The target is the DNA sulfur modification protein DndE from Gammaproteobacteria, possibly one domain of it: MVIDKVYVSEKGKKQLSRLKAKTGISQWNHLCRWAYCLSLKELSIPPFEDIVTDSSIEMTWQTFAGQHHEVYFSLLKTRLKNDGIEVNDENLKLYFKLHLHRGISYLVKKVTSIDSLMTLN

The starting design is an 88-residue minibinder: MKFDRRDIEELVNAMLILQQILFLREQAEGDEEMRKLARKLLKQLLKALKSGGDDGDELFKLLEKMVEDFLENEEEDDDFDEDDDDDD

The site is mostly helical. The binder's first helix lies across target Trp34, Cys37, Leu40 and Leu75 and reaches Ile114 and Met118, while its third helix meets the stretch from target His68 to Leu75. All structures and effects on binding here are a prediction model's estimates, not measurements.

The first variant carries M66L, and predicted affinity falls sharply. Binder Met66, in the third helix, rests against target His68 and Val71. With leucine the model cannot place the binder reliably, which suggests that a shorter, branched side chain cannot stand in for flexible methionine here.

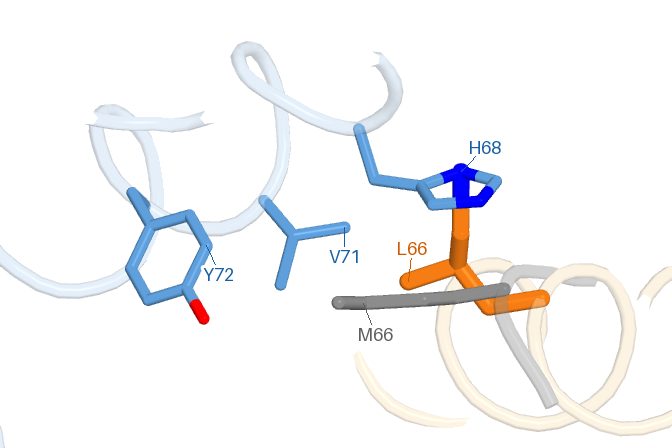
M66L beside target His68, Val71 and Tyr72, with the old side chain gray, the new one orange and target residues blue. Dashes in these pictures mark polar contacts in a single prediction; the description keeps to bonds found in a majority of the models.

F23D is predicted to be severely damaging. Binder Phe23, in the first helix, covers target Ile25, Ile114 and Leu117, and the variant has no trustworthy docked position. Aspartate probably fails because it removes the ring and brings a charge into a nonpolar patch.

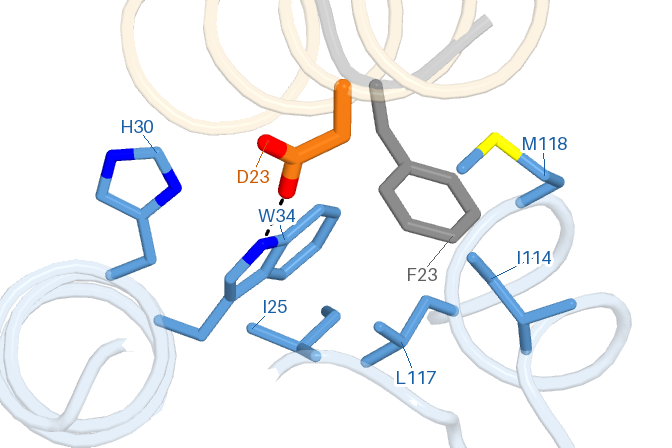
F23D with target Ile25, Trp34, Ile114, Leu117 and Met118.

L59M leaves computed binding about level. Binder Leu59, in the third helix, contacts target Val71, Ser74 and Leu75; methionine keeps the latter two, and binder Ile8 picks up target Arg79. Either hydrophobic side chain seems adequate, and the starting design remains the running best.

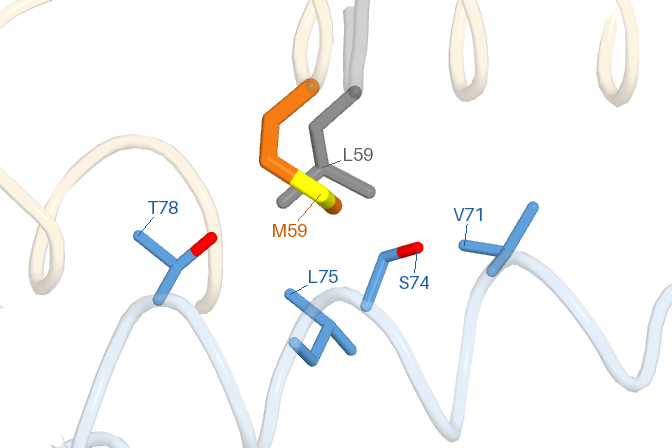
L59M with target Val71, Ser74, Leu75 and Thr78.

D79N is predicted to be tolerated. Binder Asp79, in the acidic tail, forms a salt bridge with target Arg33, whereas asparagine only grazes target Asn29. That ion pair apparently contributes little, but with nothing gained the edit is not kept.

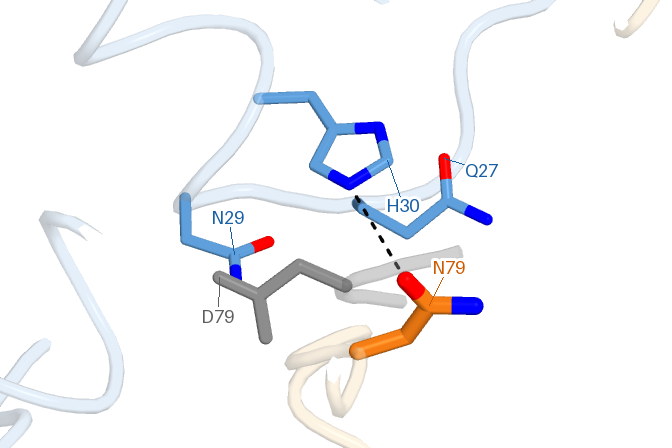
D79N near target Gln27, Asn29 and His30, with the old binder overlaid on the new pose.

With L16W and Q19E together, the design comes out far behind in the prediction. In the first helix, binder Leu16 touches target Cys37, while Gln19 lies against target Trp34 and hydrogen-bonds to the backbone of Arg33. No dependable complex emerges. Tryptophan may be too bulky, or glutamate costly to bury; the pair cannot tell us which.

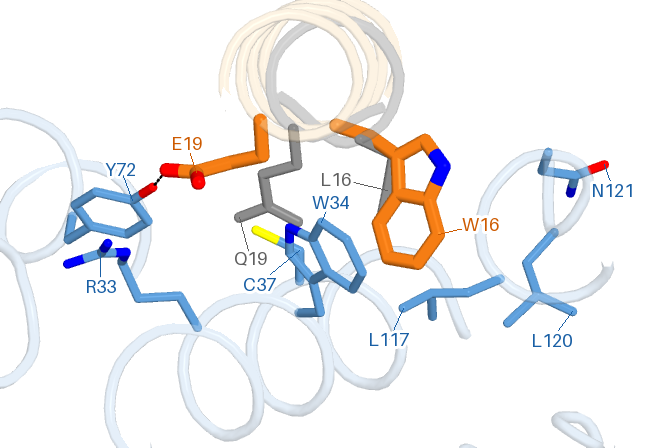
L16W and Q19E with target Arg33, Trp34, Cys37 and Tyr72.

Q19L raises predicted affinity. Leucine gives up the glutamine's backbone hydrogen bond and nestles against target Arg33 and Trp34, while binder Leu59 loses touch with target Val71. An indole ring and the aliphatic stem of an arginine make good neighbours for a hydrocarbon, so nonpolar contact is likely worth more here than the lost bond. This variant becomes the running best.

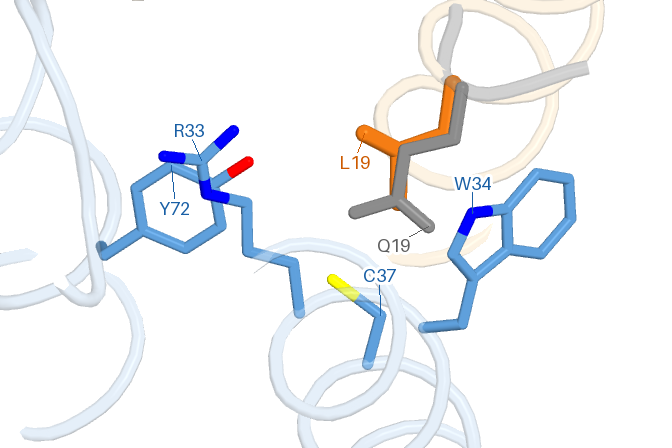
Q19L with target Arg33, Trp34, Cys37 and Tyr72.

On that background, M15D sends computed binding steeply down. Binder Met15 reaches from the first helix in among target Cys37, Val71, Tyr72 and Leu75. Aspartate leaves the binding mode unresolved, plausibly because it is too short to fill this hydrophobic pocket and would shed water without finding a countercharge.

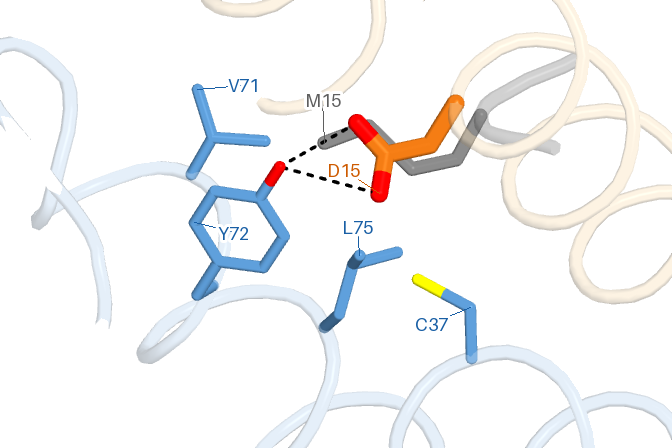
M15D with target Cys37, Val71, Tyr72 and Leu75.

The L62F variant is predicted to bind more weakly. Binder position 62, in the third helix, lies against target Glu70 with either side chain. The larger ring finds no new partner, but the contacts do not explain the decline.

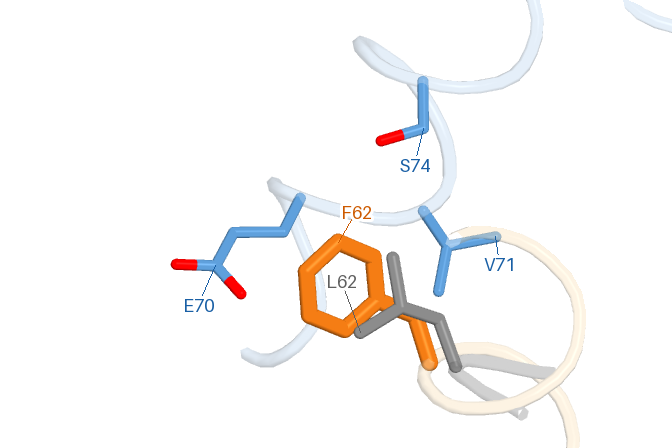
L62F with target Glu70, Val71 and Ser74.

Combining E9R with L16F lowers predicted affinity. Binder Glu9, in the first helix, only brushes target Lys41 and Leu43, and arginine settles against Leu43. Phe16 keeps target Cys37 and adds Trp34, Leu38 and Leu120. More contact is therefore no guarantee of improvement: the ring may crowd the interface, or the arginine may be uncomfortable near Lys41.

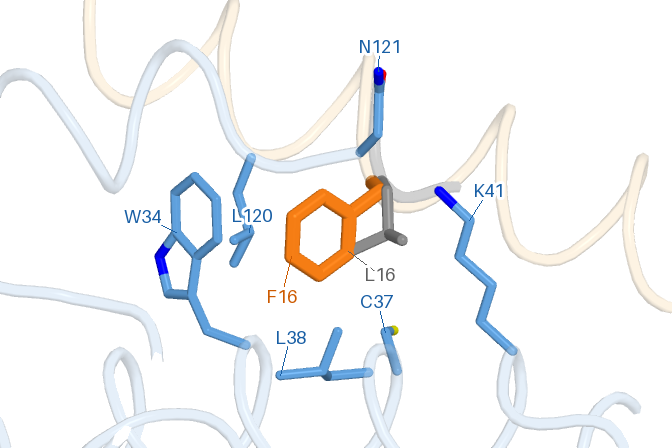
L16F with target Trp34, Cys37, Leu38 and Leu120.

The pair E9D and L63Q comes out behind in the prediction. Binder Asp9 skims target Lys41 and Leu43 much as glutamate does. In the third helix, Leu63 has only glancing contact with target Val71, and glutamine adds a similar touch on Leu75. These contacts explain little, though aspartate's poor helix propensity or the loss of a leucine could unsettle the binder itself.

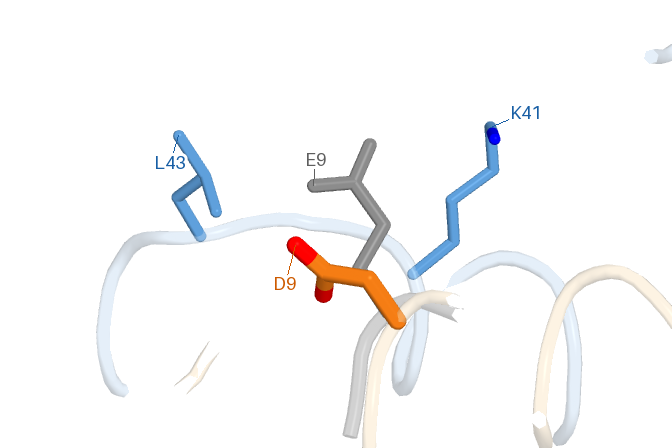
E9D with target Lys41 and Leu43.

Q27A with F70S is predicted to be damaging. Binder Gln27, in the first helix, just reaches target Ile114, and Phe70, in the third, leans on target His68. Neither small replacement holds a lasting contact, although binder Phe3 gains one with target Lys81. Losing the ring against His68 is the likelier cause, but neither edit is tried alone.

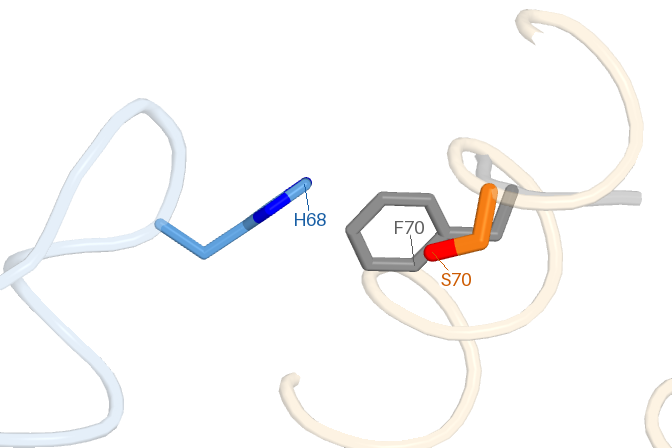
F70S with target His68.

Computed binding goes down when L59A and L62R are made together. Binder Leu59 in the running best sits against target Ser74, Leu75 and Thr78; alanine meets Glu70 and Val71 instead as the binder shifts. Arg62 forms a salt bridge with target Glu70, but binder Asp69 loses its hydrogen bond to target His68. The new ion pair seemingly cannot repay the disturbed fit of the third helix.

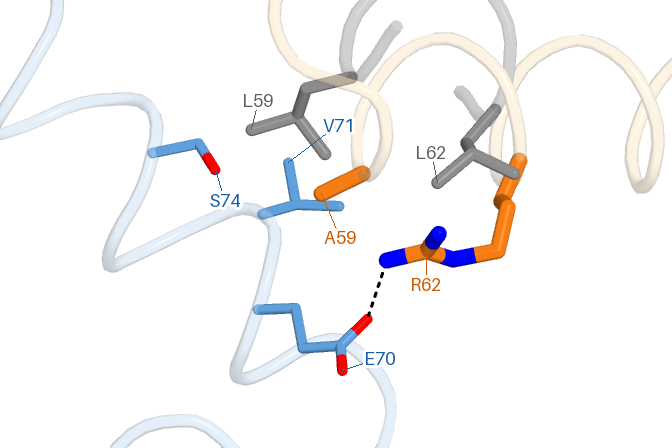
L59A and L62R with target Glu70, Val71 and Ser74, the old binder overlaid on the new pose.

I8F is predicted to be advantageous. Binder Ile8, early in the first helix, contacts target Thr78, Arg79 and Asn82. Phenylalanine trades Asn82 for Leu40 and Leu75, and binder Leu11 now meets Leu75 too. The ring appears to fill hydrophobic space beyond isoleucine's reach. The running best now carries Q19L and I8F.

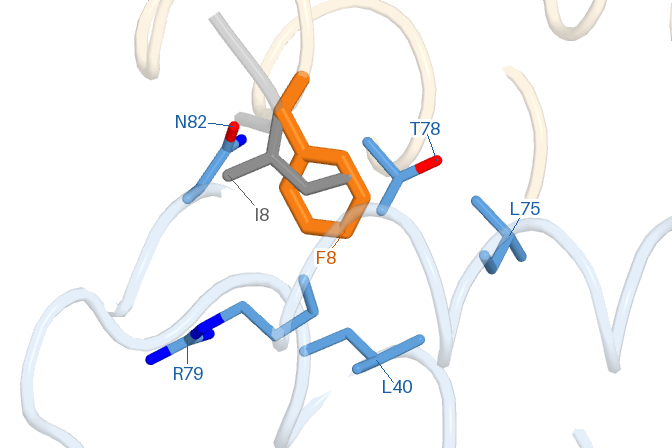
I8F with target Leu40, Leu75, Thr78, Arg79 and Asn82.

E82K makes no appreciable difference to predicted affinity. Neither side chain at this position in the binder's tail holds a persistent target contact, which may be why reversing the charge matters so little. Glutamate stays.

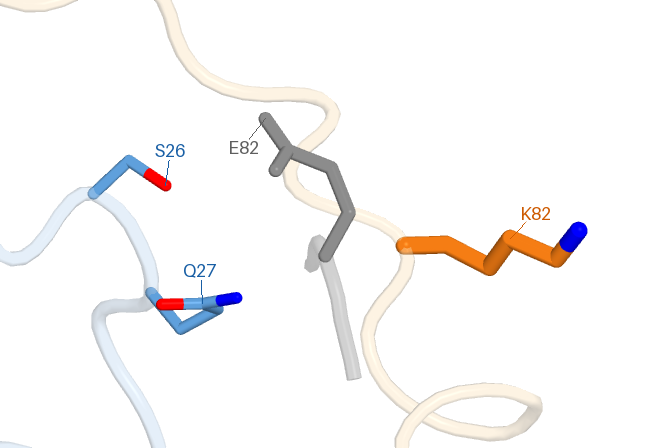
E82K near target Ser26 and Gln27.

With Q20K and F23H, the design is predicted to bind more tightly. Binder Lys20, in the first helix, lies along target Trp34 and Met118 as glutamine does, but hydrogen-bonds to the backbone of Met118 and Leu120 instead of Leu117. Lysine's long stem and terminal amine suit a nonpolar surface edged by carbonyls. His23 keeps phenylalanine's current partners, target Ile25, Ile114 and Met118; unlike aspartate, it offers a flat, mostly neutral ring. Neither edit can be credited alone, and both join the running best.

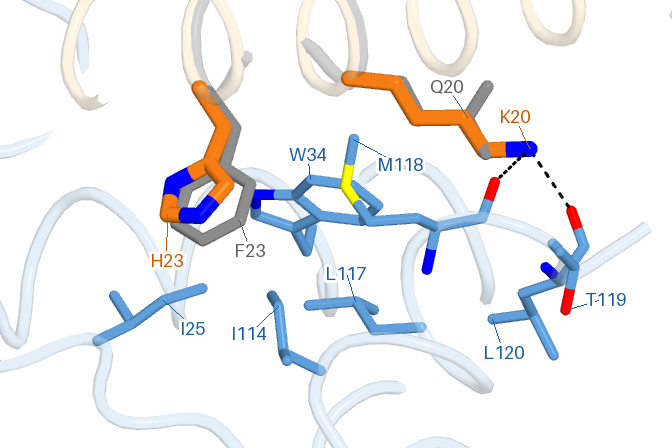
Q20K and F23H with target Ile25, Trp34, Ile114, Met118 and Leu120.

D79S leaves computed binding essentially unchanged. Binder Asp79 by now only grazes target Asn29, and serine has no stable partner, while binder Arg5 gains contact with target Asn82. As with asparagine, this tail position seems to matter little, and the edit is dropped.

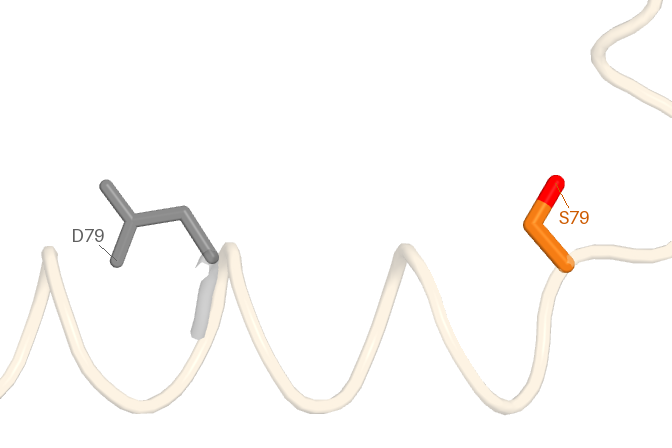
D79S, with the old binder overlaid on the new pose and no target residue close enough to draw.

The best design overall carries I8F, Q19L, Q20K and F23H, and it comes out far ahead of the start in the prediction, with a confidently modelled interface: MKFDRRDFEELVNAMLILLKILHLREQAEGDEEMRKLARKLLKQLLKALKSGGDDGDELFKLLEKMVEDFLENEEEDDDFDEDDDDDD

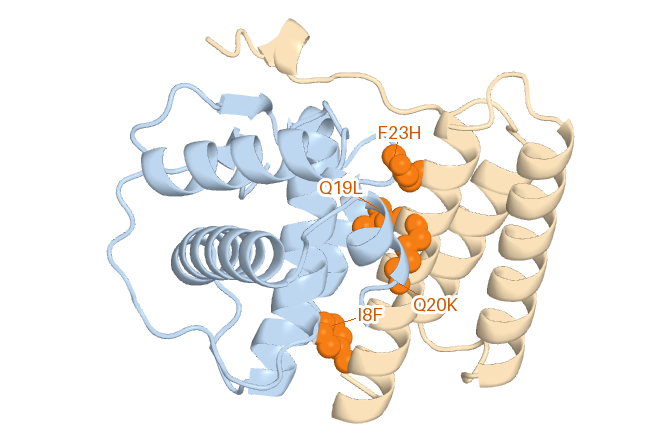
The whole final complex, with the target pale blue, the binder pale orange and side chains that differ from the start as orange spheres.

The predictions favor a largely hydrophobic face on the binder's first helix: an aromatic ring at 8 against target Leu40 and Leu75, methionine at 15 in the pocket by Val71 and Tyr72, and leucine at 19 against Arg33 and Trp34. Toward target Ile114 and Met118, they favor lysine at 20, bonding to the target backbone, together with a ring at 23, here histidine. On the third helix they favor methionine at 66 against target His68 and Val71, leucine or methionine at 59, leucine at 62 and probably phenylalanine at 70.

The clearest things to avoid are aspartate at binder positions 15 and 23 and leucine at 66. Phenylalanine at 62 is also disfavored, and aromatics at 16 are suspect, though tried only alongside other edits. Charge at tail positions 79 and 82 has little predicted effect. This target appears to reward well-fitted nonpolar side chains, with hydrogen bonds at the rim, more than individual salt bridges.